Nanobody variants against a DUF309 domain-containing protein

Target, a DUF309 domain-containing protein from Pseudomonadota (possibly one domain of it): MHYLWQWDELAQHWNNNEFQEVHDWLNERWSKVVKASPAGDKDPDARFIQGLAFAALALYFTQDGNQEGACLLLDDALMVLPQYAPSHMGIMVEPILETLHTLRPAISLLGPDDECPFQPFVYNKLMFDRGQYQHG

Starting binder, a 120-residue nanobody (VHH): QVQLQESGGGLVQAGGSLRLSCAASGRNLNISVMAWFRQTPGKEREFVAAIAGPRDVELYADSVKGRLTISRGNAKNTVSLQMNVLKPDDTAVYYCAAVDEPGGRLDDYWGQGTQVTVSS

Predicted starting complex, target first:
């Protein structure tokens, strides 16, 4: 099965800040990779998808105003995703890392009662390896 | 290890403008975020604005959007807050804050504060 159409759906949700949908989409993909891989949940692609899901859920918590949850998931994503730079599975990792590295220290200054002021336009769009993805 | 010095506070009439400034100093600075917070008497310190990351992403509290503008200097060790259309409710001590990451650890620092008083 060719997966290019599925990447377009992921990008549409990500680029419209629909991070709950992103997380759900990634979990379904994660399950398929784990089931198909002899390495199971230790498969490098499964691990990468897990890192993306952590990032997506962190961004969702930032929008929802859950600072503590956002910090935990940002830390989880930053533990996993850097090893996949500059790109993996056709997805550019550095733009995602830039967003996470921007948010993590900014949230650290906020107290539990502070507003979480992160607007949709703060987040980098999902970017693809140009050799794999043409859009015209 | 990082010291922050605010300036630019003062007394201004409602509808007026002020520009606050803050400079970070120290060894081996890697300032990833600079921010402004404010505190009114009897209330908790609240977030006002921050500027973060290599692209200088601007973050604002809803109460100040459209009236306040944060900017950062070229070396990313200074931050300014341009305050326009000031209201009596903007009266507060304004604190500069910064996050430094020289060793990969997030260390936050706070200035002493500068008073802004907006008269009606």
């Amino acid at each position: 099965m060719h997966y290019l159409w599925q990447w377009d759906e992921l990008a549409q949700h990500w680029n419209n800040n629909e991070f709950q949908e992103v997380h759900d989409w990634l979990n379904e993909r994660w399950s398929k990779v784990v089931k198909a891989s002899p390495a199971g949940d230790k498969d490098p692609d499964a691990r990468f998808i897990q890192g993306l899901a952590f990032a997506a859920l962190a961004l969702y918590f930032t929008q929802d105003g859950n600072q503590e949850g956002a910090c935990l998931l940002l830390d989880d994503a930053l533990m996993v995703l850097p090893q996949y730079a500059p790109s993996h599975m056709g997805i550019m990792v550095e733009p995602i890392l830039e967003t996470l590295h921007t948010l993590r220290p900014a949230i650290s200054l906020l107290g539990p009662d502070d507003e979480c002021p992160f607007q949709p336009f703060v987040y980098n769009k999902l970017m693809f390896d140009r050799g794999q993805y043409q859009h015209g | 290890q990082v010291q922050l010095q605010e300036s630019g506070g003062g007394l201004v009439q409602a509808g007026g403008s002020l520009r606050l400034s803050c400079a970070a100093s120290g060894r081996n600075l890697n300032i990833s975020v600079m921010a402004w917070f404010r505190q009114t008497p009897g209330k908790e310190r609240e977030f006002v604005a921050a500027i973060a990351g290599p692209r200088d992403v601007e973050l604002y509290a809803d109460s100040v959007k459209g009236r306040l503008t944060i900017s950062r200097g070229n070396a990313k060790n200074t931050v300014s807050l341009q305050m326009n259309v000031l209201k009596p409710d903007d009266t507060a001590v304004y604190y500069c804050a910064a996050v430094d990451e020289p060793g990969g650890r997030l260390d936050d620092y706070w200035g002493q504060g500068t008073q802004v008083t907006v008269s009606s």

The site combines a helical stretch of the target, including Glu98, Thr102, Pro105, Ala106 and Leu109, with the loop that follows, including Leu110, Asp114, Pro117 and Phe118. The nanobody's CDRs lie mainly against the helix, while its framework Phe47 meets the loop. Numbering is sequential along each chain and follows no antibody scheme.

Every structure and binding effect described here is computed, not measured. Each variant is made from the current lead, the best design so far, and all edits are to the binder.

1. Relative to the starting design, p.Pro102Arg with p.Asp107His is predicted to strongly favor complex formation. Neither CDR3 position holds a steady target contact before or after. Elsewhere, binder Val33 gains packing against target Leu109, while binder Phe37 and Leu59 lose target Leu110 and Val122, respectively. These contacts do not explain so large a gain, and neither edit can be credited alone. Both are carried forward in the current lead.

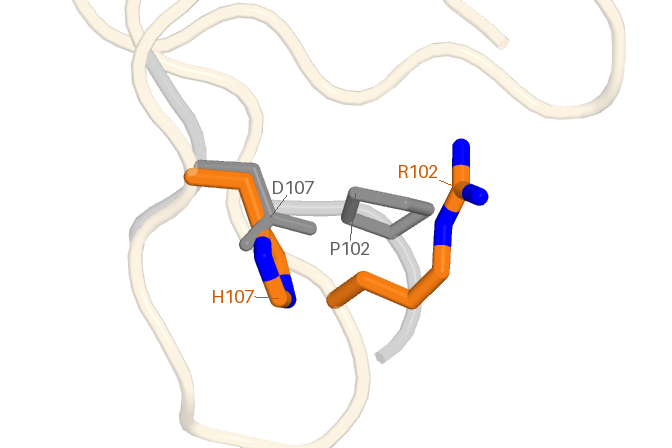
Close-up of p.Pro102Arg and p.Asp107His, with old side chains gray and new ones orange; target residues, blue in close-ups, are too distant to appear here. In every panel, a dashed line is a polar contact in that particular model; the text follows the consensus of the predictions, so the two can differ.

2. The predicted effect of p.Glu58Trp with p.Val99Ile is to reduce binding sharply. In the current lead, CDR2 Glu58 only grazes target Phe121, whereas CDR3 Val99 rests against target Pro105 and Leu109. The variant cannot be placed reliably on the target, so its contacts are unknown. Isoleucine's extra carbon may crowd a close hydrophobic fit, but the bulky tryptophan could equally be responsible.

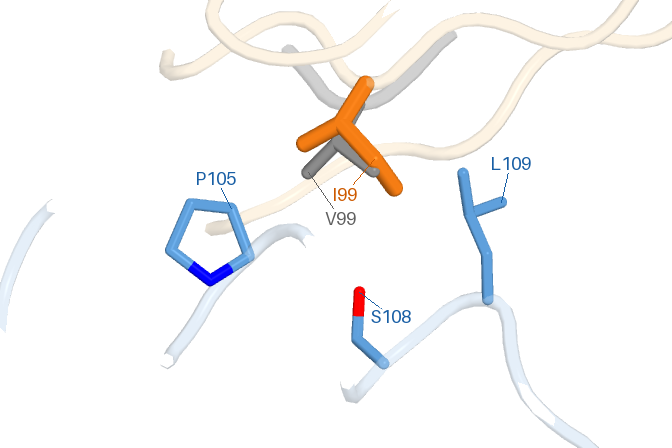
The p.Val99Ile edit with target Pro105, Ser108 and Leu109.

3. For the variant with p.Ala52Val and p.Asp108Arg, computed affinity declines steeply. CDR2 Ala52 lightly brushes target Thr102 and Ala106, and valine packs against Thr102. In CDR3, arginine trades the aspartate's hydrogen bond to target Ser108 for one to the Leu109 backbone and adds a salt bridge to target Asp114. Some packing is gained elsewhere, but binder Val33 loses target Ala106, and binder Phe47 loses both target Leu110 and its backbone hydrogen bond to Asp114. The new contacts may come at the cost of the framework's seating on the loop.

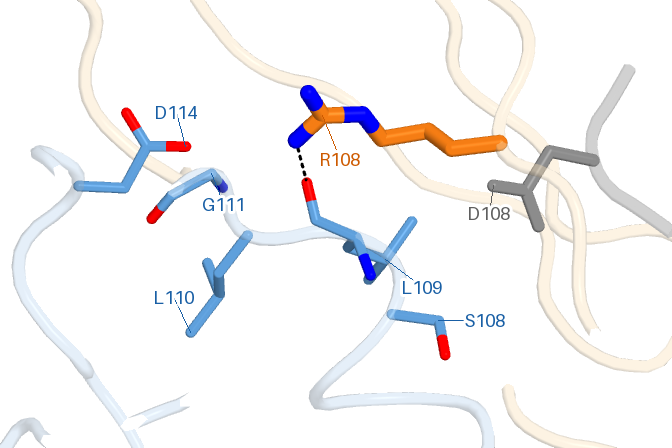
The p.Asp108Arg edit with target Ser108, Leu109, Leu110, Gly111 and Asp114.

4. When p.Val33Ala is introduced into the current lead, predicted binding improves. Valine at this CDR1 position touches target Pro105, Ala106 and Leu109, and alanine keeps only Pro105. Binder Asp108 gains packing against target Ser108, while binder Leu106 loses target Pro105. A smaller side chain may let the nanobody settle more comfortably against the helix despite touching less of it. The edit is carried forward.

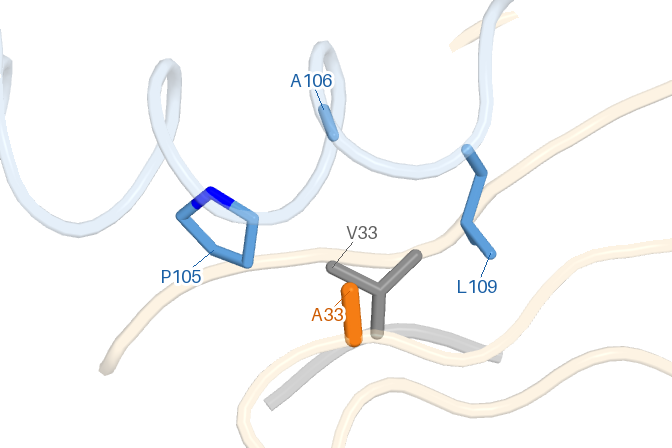
The p.Val33Ala edit with target Pro105, Ala106 and Leu109.

5. Given p.Ala35Met and p.Leu106Ile, the variant is expected to fall far short of the current lead in binding. Methionine in CDR1 packs against target Leu109, which Ala35 hardly reaches, but binder Ala97 loses that same leucine. In CDR3, Leu106 lies against target Arg104, whereas isoleucine only skims Arg104 and Ser108. Binder Asp108 also loses its hydrogen bond and packing with target Ser108. Crowding around the target leucine, the altered branching at binder position 106, or both may loosen CDR3.

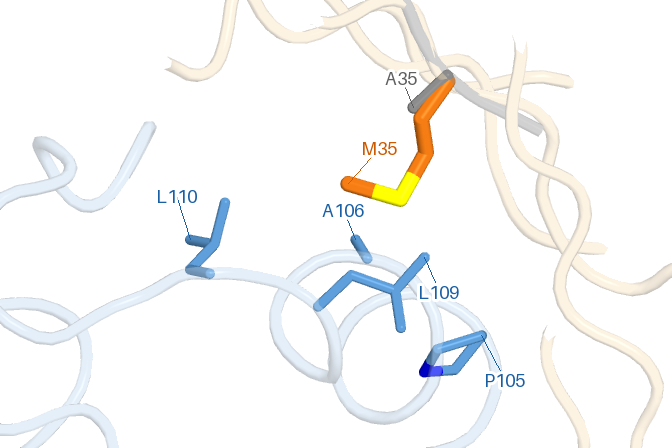
The p.Ala35Met edit with target Pro105, Ala106, Leu109 and Leu110.

6. Applied to the current lead, p.Asp108Ser is predicted to be about neutral for binding. The binder's aspartate hydrogen-bonds to target Ser108 and packs against it and Leu109, while the serine retains only a faint touch on Leu109. Those contacts apparently bring little net benefit, perhaps because taking a carboxylate out of water offsets them. The current lead keeps Asp108.

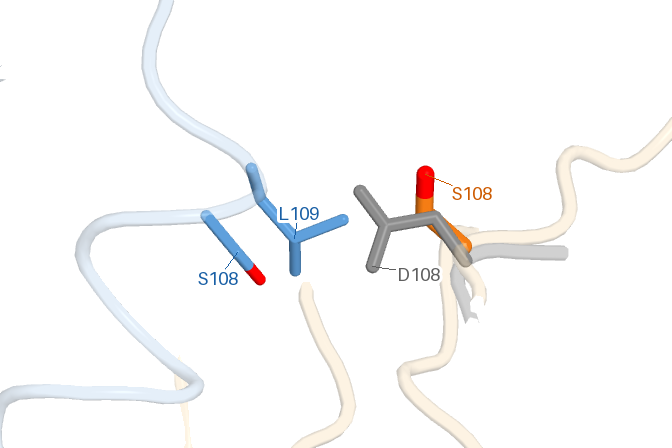
The binder's p.Asp108Ser edit with target Ser108 and Leu109.

7. Relative to the current lead, p.Gly53Asp seems in the model to strongly disfavor complex formation. CDR2 Gly53 sits just within reach of target His101 and Thr102, and with aspartate no dependable binding arrangement emerges. This single edit shows that the position is sensitive despite its minimal contact. There may be no room for a charged side chain, or the loop may need a backbone shape that glycine adopts most easily.

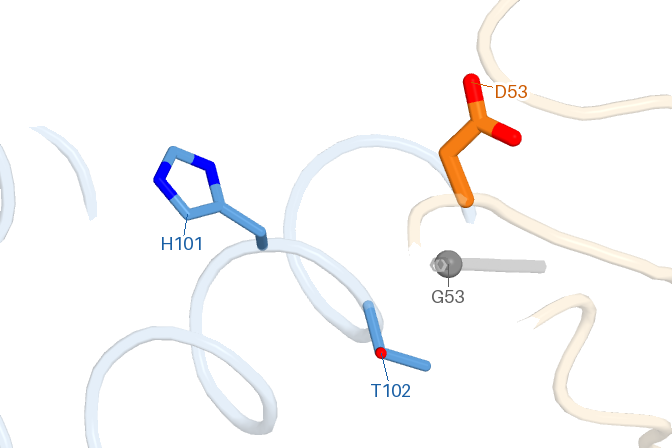
The p.Gly53Asp edit with target His101 and Thr102.

8. What p.Gly53Ser with p.Asp108Tyr does to predicted binding is reduce it greatly. The edits replace the glycine beside target His101 and Thr102 and the aspartate against target Ser108 and Leu109. The resulting complex is too uncertain to read contacts from. Variant 7 makes the loss of glycine a plausible cause, though a large aromatic ring at binder position 108 may also fit poorly.

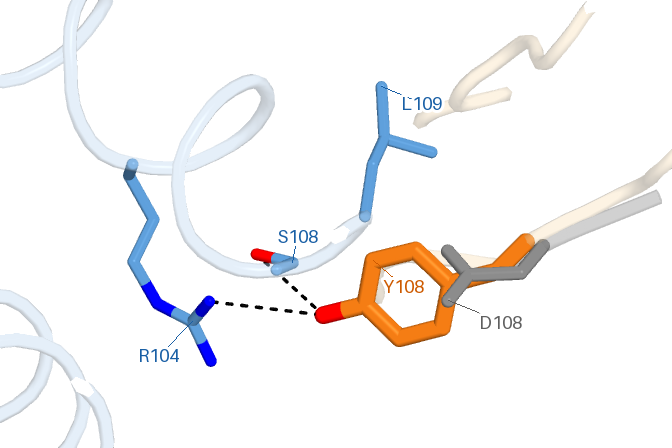
The p.Asp108Tyr edit with target Arg104, Ser108 and Leu109.

9. For the variant with p.Ala52Ser and p.Pro54Asn, modelled affinity drops sharply. In the current lead's CDR2, Ala52 lies at the edge of target Thr102 and Ala106, and Pro54 rests on target Glu98 and His101. The variant has no trustworthy placement. Both edits add polarity, and removing proline also frees the backbone, so the loop may lose a shape that suits the helix.

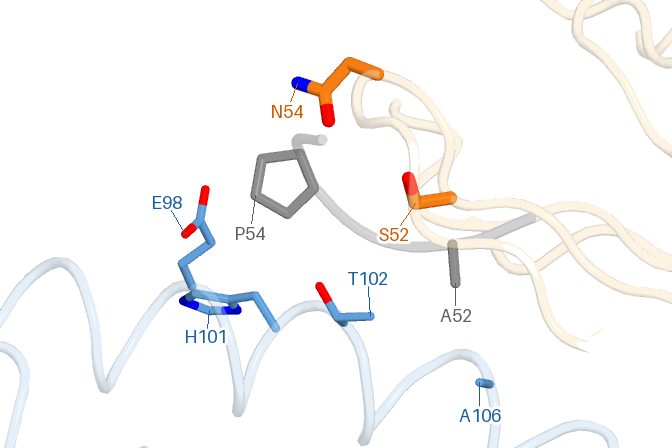
The p.Ala52Ser and p.Pro54Asn edits, laid onto the current lead's pose, with target Glu98, His101, Thr102 and Ala106.

10. When p.Ala33Leu and p.Gly53Ser are introduced, predicted binding is greatly weakened. Leucine keeps alanine's contact with target Pro105 and adds Ala106, while serine loses glycine's light touch on target His101 and Thr102. Binder Leu106 and Trp110 gain target Pro105 and Leu109, respectively. However, binder Phe47 loses its packing with target Leu110 and Asp114, along with the backbone hydrogen bond. As in variant 3, more contact on the helix accompanies less on the loop, suggesting that one or both larger residues shift the nanobody.

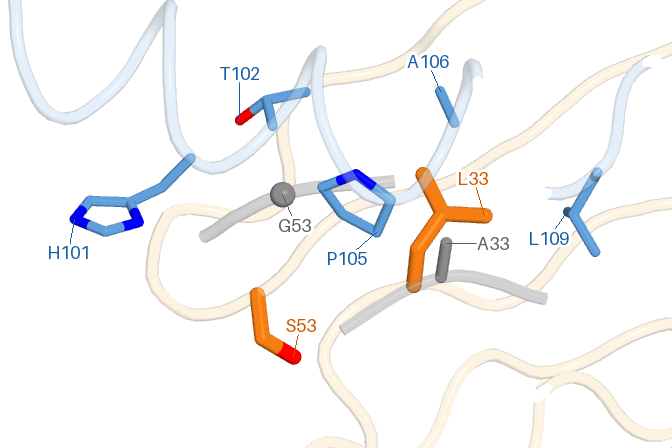
The p.Ala33Leu and p.Gly53Ser edits with target His101, Thr102, Pro105, Ala106 and Leu109.

11. Given p.Ala33Arg and p.Asp108Ser, the variant is expected to bind far less well than the current lead. Binder Ala33 faces target Pro105 and binder Asp108 faces target Ser108 and Leu109, but their replacements cannot be located with confidence. Because the serine edit alone is about neutral, arginine is the likelier cause. A long, charged side chain probably suits this close, nonpolar patch badly.

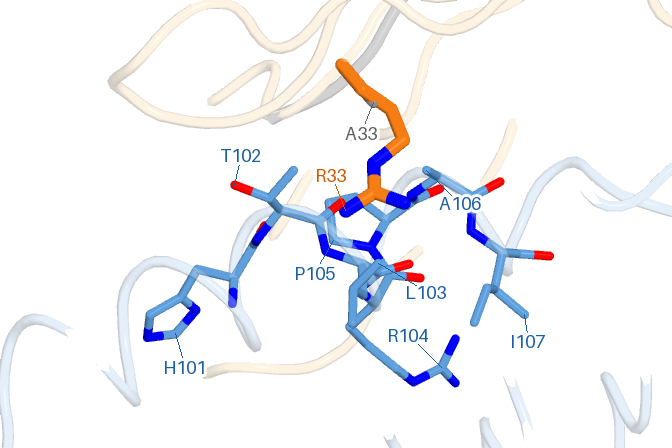
The p.Ala33Arg edit, laid onto the current lead's pose, with target residues His101 through Ile107.

12. Applied together, p.Ser32Leu and p.Ala52Asn are predicted to be highly detrimental to binding. CDR1 Ser32 contacts target Pro105, and CDR2 Ala52 is close to target Thr102 and Ala106. No convincing complex is obtained for the variant. Both edits add bulk beside the helix, where space may be short. Valine, serine and asparagine at binder position 52 all accompany large losses, though always with a second edit.

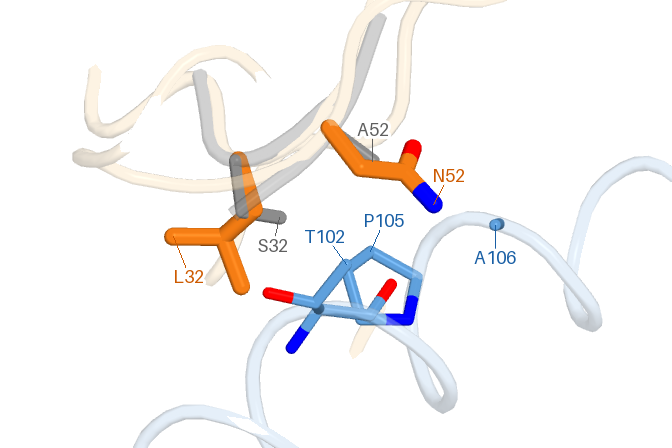
The p.Ser32Leu and p.Ala52Asn edits, laid onto the current lead's pose, with target Thr102, Pro105 and Ala106.

13. Relative to the current lead, p.Ser32Glu with p.Leu106Phe is predicted to disfavor complex formation. Glutamate in CDR1 retains serine's packing against target Pro105. Phenylalanine in CDR3 keeps leucine's contact with target Arg104 and adds Pro105. No contact is lost, so the contacts do not explain the decline, although a charge beside the nonpolar proline could carry a cost.

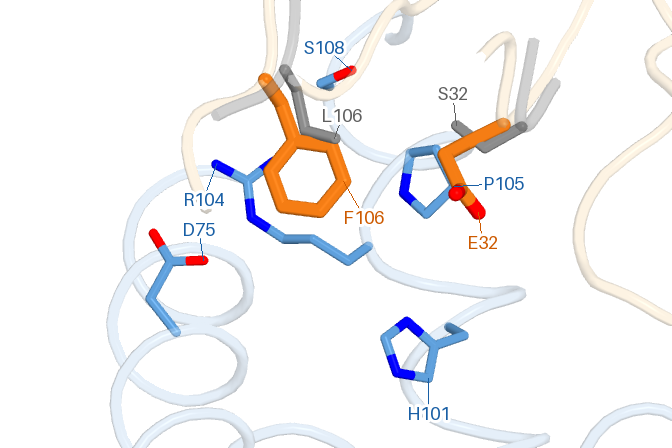
The p.Ser32Glu and p.Leu106Phe edits with target Asp75, His101, Arg104, Pro105 and Ser108.

14. The computed effect of p.Val99Phe is to reduce binding severely. CDR3 Val99 spans target Pro105 and Leu109, one helical turn apart, and with phenylalanine the binder finds no well-defined position. Both side chains are hydrophobic, so size or shape is the probable problem. That reading also fits the isoleucine in variant 2.

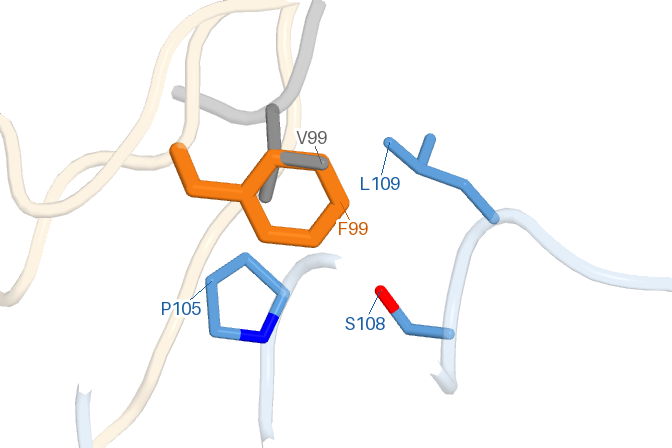
The p.Val99Phe edit with target Pro105, Ser108 and Leu109.

15. For the variant with p.Pro54Phe and p.Ala97Leu, predicted affinity falls a long way. In the current lead, CDR2 Pro54 meets target Glu98 and His101, and CDR3 Ala97 meets target Leu109. The variant's binding geometry is unresolved. Phenylalanine may disturb the CDR2 turn, and leucine may fill space that the target's Leu109 needs, but the two effects cannot be separated.

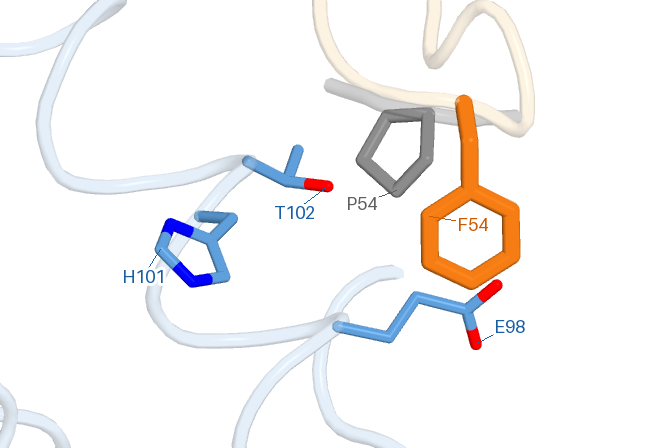
The p.Pro54Phe edit, laid onto the current lead's pose, with target Glu98, His101 and Thr102.

The best design overall is variant 4, which carries p.Val33Ala, p.Pro102Arg and p.Asp107His. It is predicted to bind far better than the starting design, and its interface is modelled with confidence.

Final sequence: QVQLQESGGGLVQAGGSLRLSCAASGRNLNISAMAWFRQTPGKEREFVAAIAGPRDVELYADSVKGRLTISRGNAKNTVSLQMNVLKPDDTAVYYCAAVDERGGRLHDYWGQGTQVTVSS

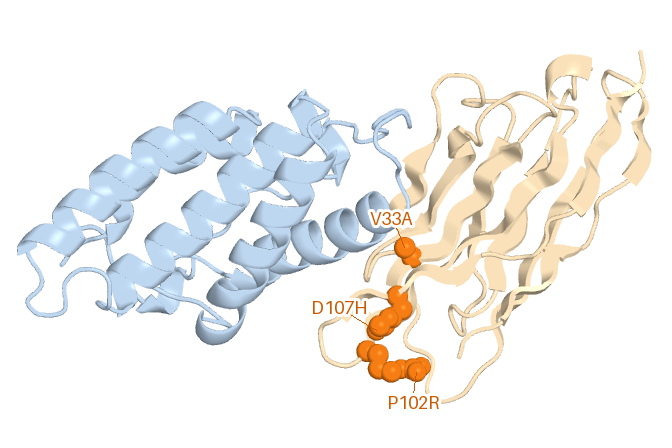
The whole final complex, with the target pale blue, the binder pale orange and the side chains that differ from the start as orange spheres.

The predictions favor a compact binder surface against the target helix. Small nonpolar side chains at binder Ala33, Ala97 and Val99, together with Ser32 and Phe37, accommodate target Pro105 and Leu109, while binder Leu106 lies against target Arg104. In CDR2, the favored run is Ala52, Gly53 and Pro54, with the most direct evidence for glycine. Binder position 108 accepts aspartate or serine. Binder Arg102 and His107 are worth keeping as a pair, although neither has a steady target contact.

On the target loop, binder Phe47 provides aromatic packing against Leu110, Asp114 and Pro117, and binder Leu59 covers Pro117 and Phe118. Binder Arg45 and Arg55 form salt bridges with target Asp114 and Glu98, respectively. None of these binder residues is edited, so their importance is inferred from contacts.

The predictions argue against bulk at binder positions 33 and 99, charge at 33, and replacing Gly53. They also caution against adding contacts on the helix at the expense of Phe47's hold on the target loop.